Mutating a minibinder against a bacterial R3H domain-containing protein

Target sequence: MNKTIQELTEKLLSFAGVSAQVEVIDMGENTYEVNLSTDDETGLLIGFRGENINAIQTVLGIMLKGTTGEWYRLVVNVGDYREKQEEKLKELATQSSDRAVETKEPQPIYNLNAGQRRVVHMFLSERKDVETVSEGVEPERYLVIKHKNTKAK

Starting binder sequence: SKERARRIIRRISELAEAGKMRKEEVRRELARSLVEIAKEGGMEELEELLELVKENLPRALSREVVLEFAQELEKNL

This is the structural model for those sequences.
Amino acid sequence: MNKTIQELTEKLLSFAGVSAQVEVIDMGENTYEVNLSTDDETGLLIGFRGENINAIQTVLGIMLKGTTGEWYRLVVNVGDYREKQEEKLKELATQSSDRAVETKEPQPIYNLNAGQRRVVHMFLSERKDVETVSEGVEPERYLVIKHKNTKAK
Amino acid sequence: SKERARRIIRRISELAEAGKMRKEEVRRELARSLVEIAKEGGMEELEELLELVKENLPRALSREVVLEFAQELEKNL
């Protein structure tokens, strides 16, 4: 499977005229991480607000489905792009949590997808002073961070 | 659908060379046309369409068309 994904990724990059080294990691549960590294085309691979990296990920999944007959979960990354986006999300969560505790008012975070909301929920689960809840329905579902008053026990 | 894709690529390339289409228009029109062909023929021919783009366009234009095609395809799923 790793070799098949690597070959398809290299083919897709060649269609786009982009040079990058490809490393495929089996993450279990039909999930594969596809790491791209390049000296001078990182910005092109990521694109504006991640448009290119997300499109590459989607097209690669379709090509893999066509080759194997099965859907697999792929996560395409360039350098530390995905990690940096996650760090920014955790910083936002921390700031919103601090504000919820300071003001005692609920702090909504909008425009997160389900995976991002899950990351915030898990990240903030280590704090004892806030709780998080998802409200609304997709695609307008959002996260609310609330001050958690547990000192009465 | 492969022959149809070749015909579209050649026609738009000819208009661009004659100065009758701007670079941005070429990229957009090719990307949208190729997405329609991919959807009509099923997504199983995606590799062949991408190969046709690479084979029939100058490298710089091919790169832009492939990336725009990928973005447009994602929006239409």

All structures here are computed, and each change in binding comes from a model's assessment of the predicted interface, not from a measurement.

What do S62A and L77N do to the starting binder? S62, on its fourth helix, grazes the target's F15, while terminal L77 brushes T58 and I62. The pair is predicted to be beneficial and becomes the running best. A62 still only grazes F15, and N77 settles against T58. Contacts are lost elsewhere, so the gain has no clear explanation.

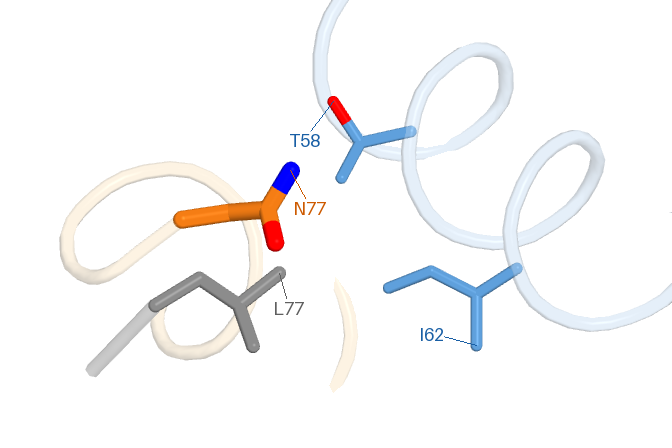
L77N beside the target's T58 and I62, with the old side chain gray, the new one orange and target residues blue. Throughout, dashed lines are the polar contacts of just the one model drawn; some don't hold up in repeat predictions, and the text doesn't count them.

How does E47K fare with A70I? On the third helix, E47 forms a salt bridge with the target's K11; on the fourth, A70 rests on A55. The design heavily underperforms the running best in silico. I70 reaches L12, A55 and V59, but K47 loses the bridge. Like charges may repel, or the branched isoleucine may fit poorly.

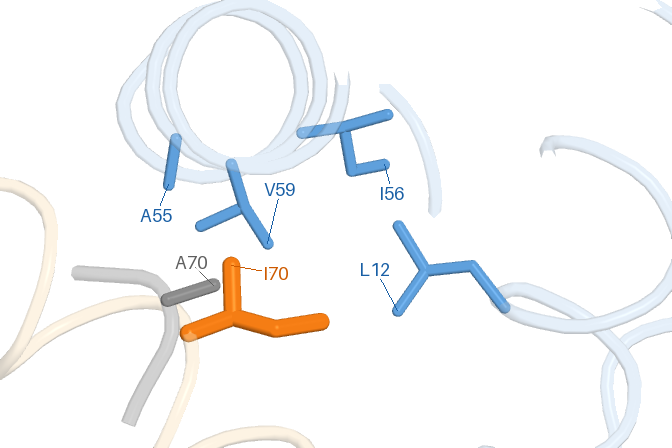
A70I with the target's L12, A55, I56 and V59.

What about R63K? The fourth helix's R63 hydrogen-bonds to the target's backbone at A16 and G17, touches A16 and L44, and pairs with E41. The mutant is predicted to bind worse. K63 lies against A16 and G17 without those polar bonds, suggesting that charge alone cannot replace arginine's branched hydrogen-bonding tip.

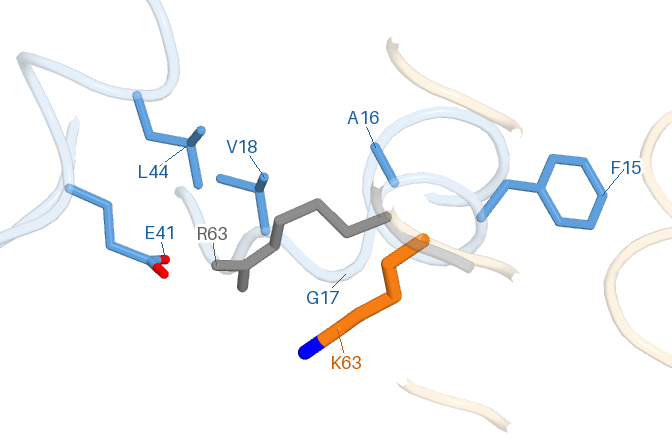
R63K with the target's A16, G17, E41 and L44.

What follows from L67Q? Leucine here, on the fourth helix, leans on the target's N52. The mutation is predicted to be strongly deleterious. Q67 only skims L44 and N52, and its amide may be poorly suited to a partly hydrophobic site.

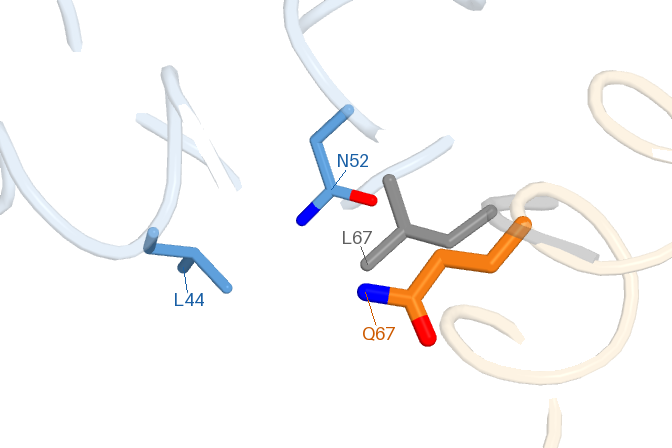
L67Q with the target's L44 and N52.

How do A70R and E74S do together? A70 touches the target's A55, and E74, a turn further along, meets N54, A55 and T58. Predicted binding is far worse, and the model cannot place the binder reliably. Arginine may bring charge into a nonpolar patch, or serine may be too short to keep glutamate's contacts.

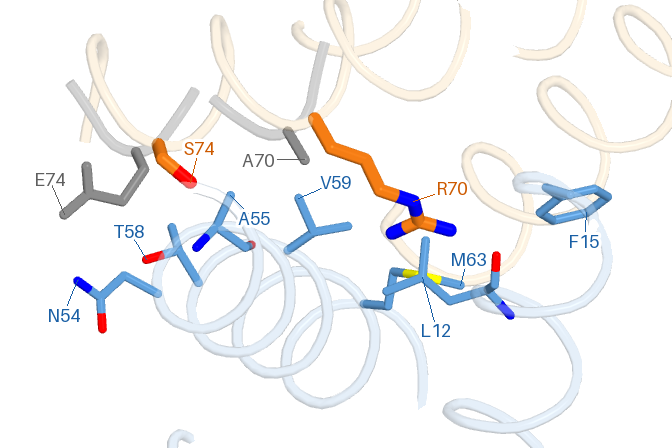
A70R and E74S laid onto the earlier design's pose, near the target's L12, A55, T58 and V59.

What happens with L50M and Q71L? The third helix's L50 sits against the target's F15, and the fourth's Q71 hydrogen-bonds to N52. This pair underperforms in silico. M50 keeps the F15 contact, while L71 touches E51 and A55 but cannot form the hydrogen bond, a plausible though unisolated cost.

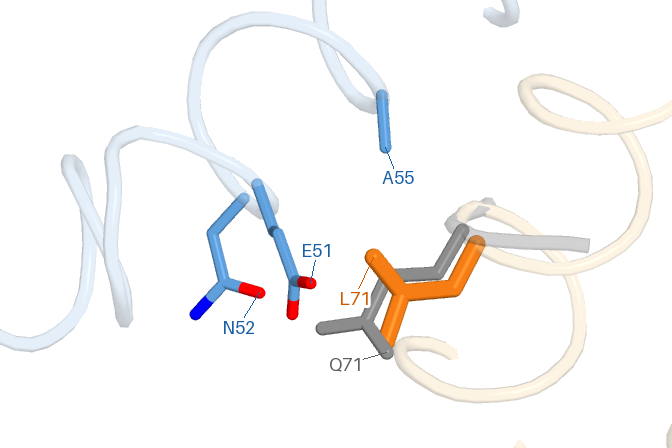
Q71L with the target's E51, N52 and A55.

And V66M with L67D? V66 nestles against the target's F15 and A16, and neighboring L67 meets N52. The combination is predicted to be severely deleterious, leaving the binder's position uncertain. Methionine could crowd a snug site, and aspartate could be costly to bury.

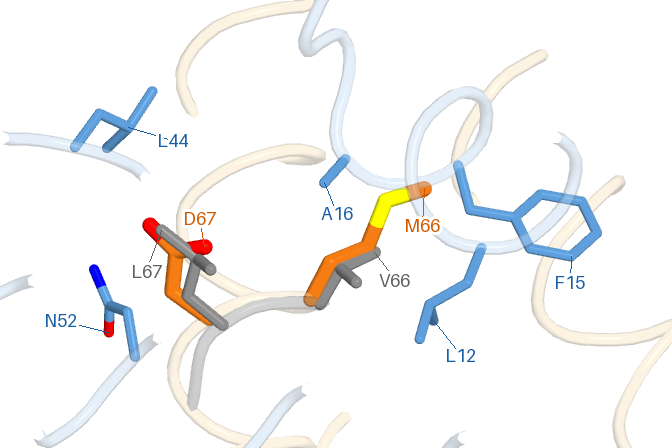
V66M and L67D laid onto the earlier design's pose, near the target's F15, A16, L44 and N52.

What comes of pairing L50W with A70V? L50 contacts the target's F15, and A70 contacts A55. The design falls far below the running best in silico, with no trustworthy arrangement of the complex. Tryptophan's bulk or valine's branching close to the backbone might be responsible.

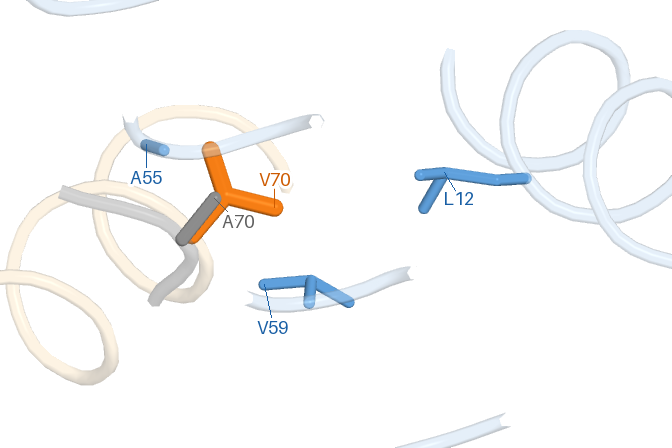
A70V with the target's L12, A55 and V59.

What does R63Q do? R63 links the target's A16 and G17 backbone with E41 and L44. Glutamine is predicted to be deleterious. It retains the bond to A16 but loses G17, E41 and L44, probably because it is shorter and uncharged.

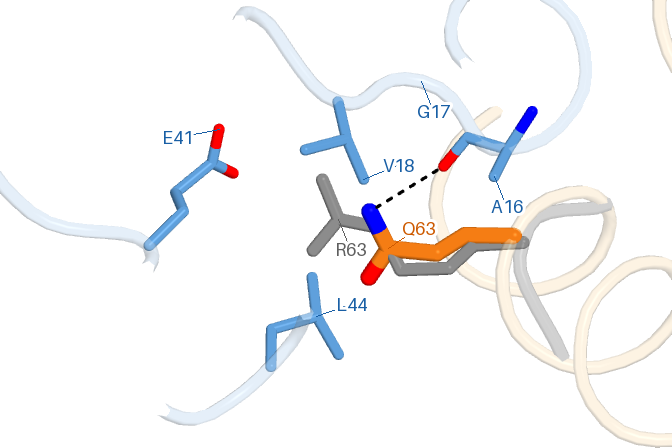
R63Q with the target's A16, G17, E41 and L44.

How about L67F with Q71K? Both original residues meet the target's N52, L67 by packing and Q71 through a hydrogen bond. The pair is predicted to be neutral and is not kept. F67 spreads across A16, V18, L44, N52 and I56, while K71 loses the bond and makes only glancing contact. A gain and a loss may cancel.

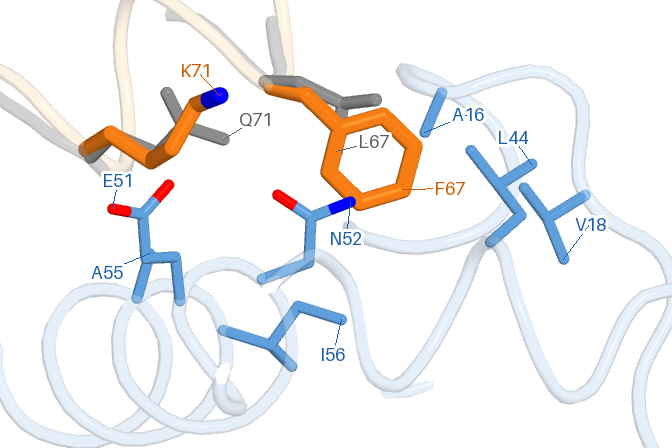
L67F and Q71K with the target's V18, L44, N52 and I56.

What if those residues change by L67E and Q71Y? Again the mutations replace the packing and the hydrogen bond at the target's N52. This design is predicted to bind much worse. E67 hardly reaches L44 and N52, and Y71 just brushes E51 and A55. The result fits a dislike of polar groups at 67, though tyrosine may contribute.

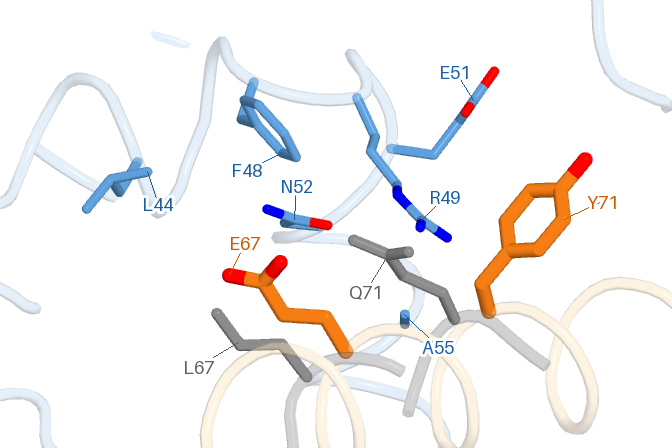
L67E and Q71Y with the target's L44, E51, N52 and A55.

What is the effect of L73P and N77H? Late in the fourth helix, L73 covers the target's V59 and I62, while N77 touches T58. The design underperforms badly in silico, and no dependable binding mode emerges. Proline probably disrupts the helix as well as removing leucine's contacts, but histidine's part is unknown.

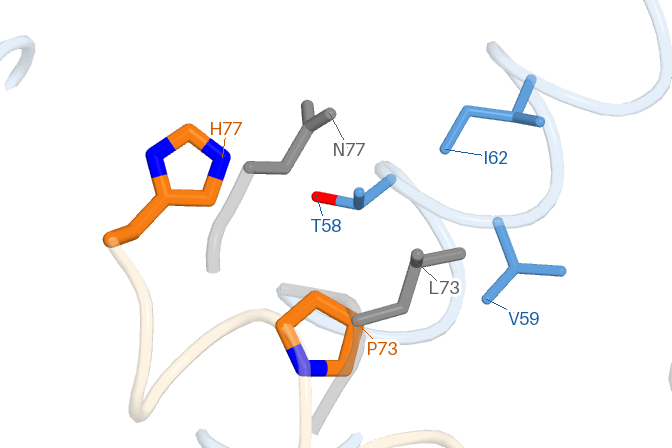
L73P and N77H laid onto the earlier design's pose, near the target's T58, V59 and I62.

How does R63L combine with F69H? R63 bonds to the target's A16, G17 and E41, and F69, on the same helix, lies against V59. Together they are predicted to be highly deleterious, and the binder's placement becomes unreliable. Leucine cannot supply arginine's polar bonds, and histidine may suit valine less than phenylalanine does.

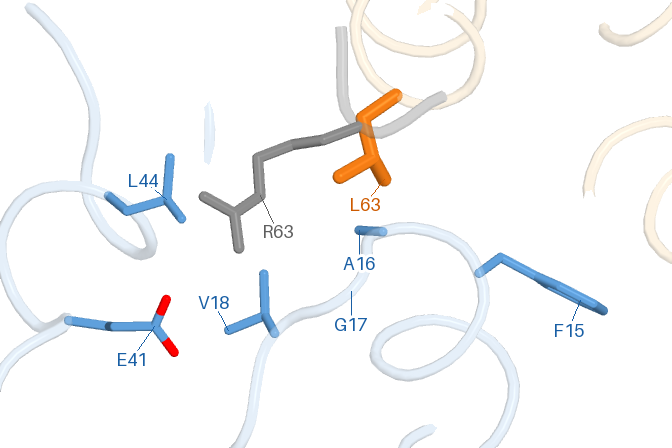
R63L laid onto the earlier design's pose, near the target's A16, G17, E41 and L44.

What do K54E and E74Q bring? The third helix's K54 hydrogen-bonds to the target's S14 and touches F15, while E74 meets N54, A55 and T58. The prediction is for worse binding. E54 keeps F15 but loses S14, and Q74 drops the target's N54. Either loss could matter.

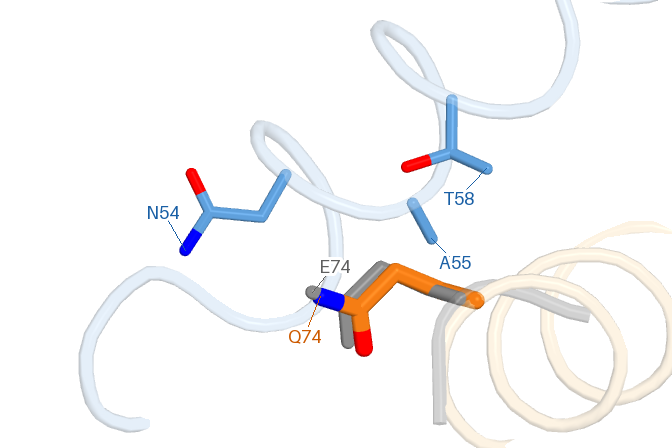
E74Q with the target's N54, A55 and T58.

What about A70M alone? The binder's small A70 touches only the target's A55. The mutant outperforms the running best in silico and replaces it. M70 extends to L12, I56 and V59, apparently filling a hydrophobic pocket. Its flexible, unbranched chain may fit better than isoleucine or valine, although neither was tried alone.

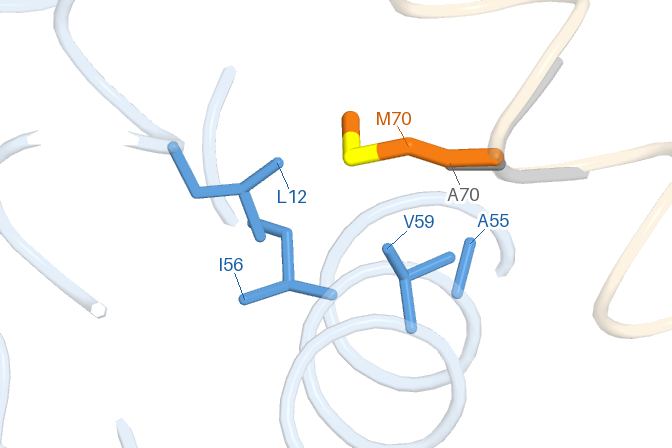
A70M with the target's L12, A55, I56 and V59.

How do E47M and Q71H fare on that background? E47 has its salt bridge to the target's K11, and Q71 now hydrogen-bonds to E51 and N52. The design is predicted to bind better and becomes the running best. M47 lies across K11, F15 and M63, while H71 keeps the N52 bond and rests on E51, N52 and A55. Broader packing may outweigh the lost bridge, but the credit cannot be divided.

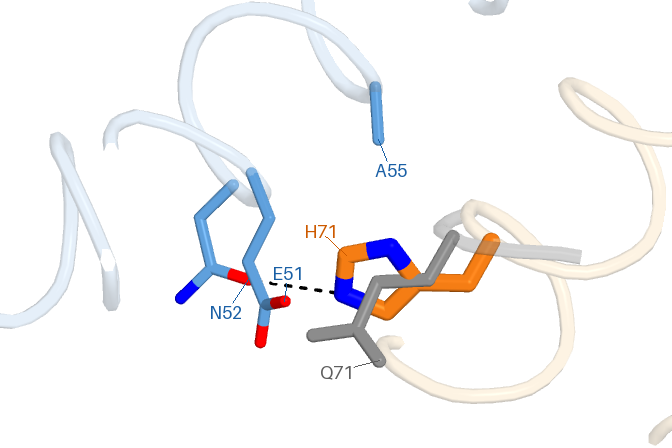
Q71H with the target's E51, N52 and A55.

What does L67A change? In the running best, L67 only lightly touches the target's L44 and N52. Alanine underperforms in silico. It makes no lasting contact, and the binder's R63 loses E41 and L44, so leucine may help hold that arginine in place.

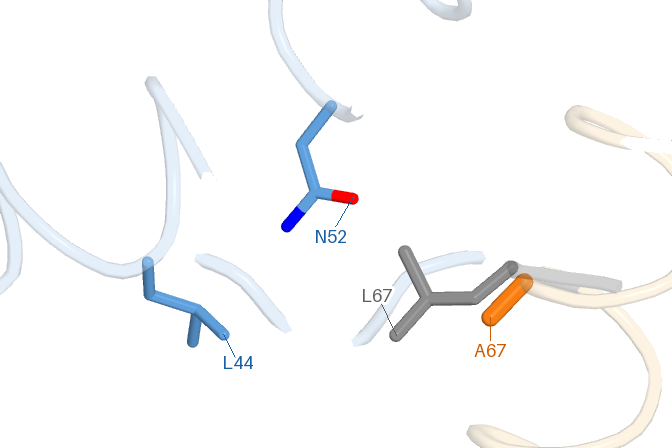
L67A with the target's L44 and N52.

And L50W with R63Y? L50 rests on the target's F15, while R63 engages A16, G17, E41 and L44. Binding is predicted to be far worse, with the model unsure where the binder sits. Both rings may be hard to accommodate, and tyrosine cannot reproduce the salt bridge.

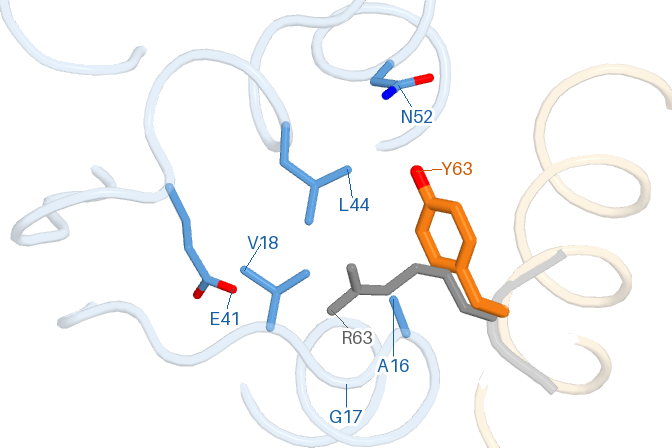
R63Y with the target's A16, G17, E41 and L44.

The best design overall carries E47M, S62A, A70M, Q71H and L77N, and is predicted to bind far better than the start.

Final binder sequence: SKERARRIIRRISELAEAGKMRKEEVRRELARSLVEIAKEGGMEELMELLELVKENLPRALAREVVLEFMHELEKNN

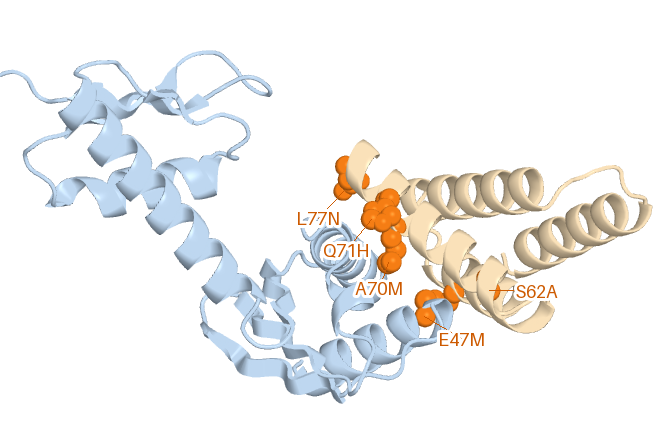
The final complex, with the target pale blue, the binder pale orange and side chains that differ from the start as orange spheres.

What does this target want from a binder? The predictions favor hydrophobic coverage from the third and fourth helices: M47, L50 and V66 around the target's F15, F69 and L73 against V59, and especially M70 reaching L12, I56 and V59. They favor arginine at binder position 63, bonding to the target's backbone and E41, and a sizeable nonpolar residue at 67. A hydrogen-bonding residue at 71 facing the target's N52 also appears useful, as does retaining the binder's K54 and E74.

The predictions argue against replacing R63 or making position 67 small or polar. Tryptophan at 50, lysine at 47, proline at 73, and isoleucine, valine or arginine at 70 also look unfavorable, with the caveat that each was tried only alongside another mutation.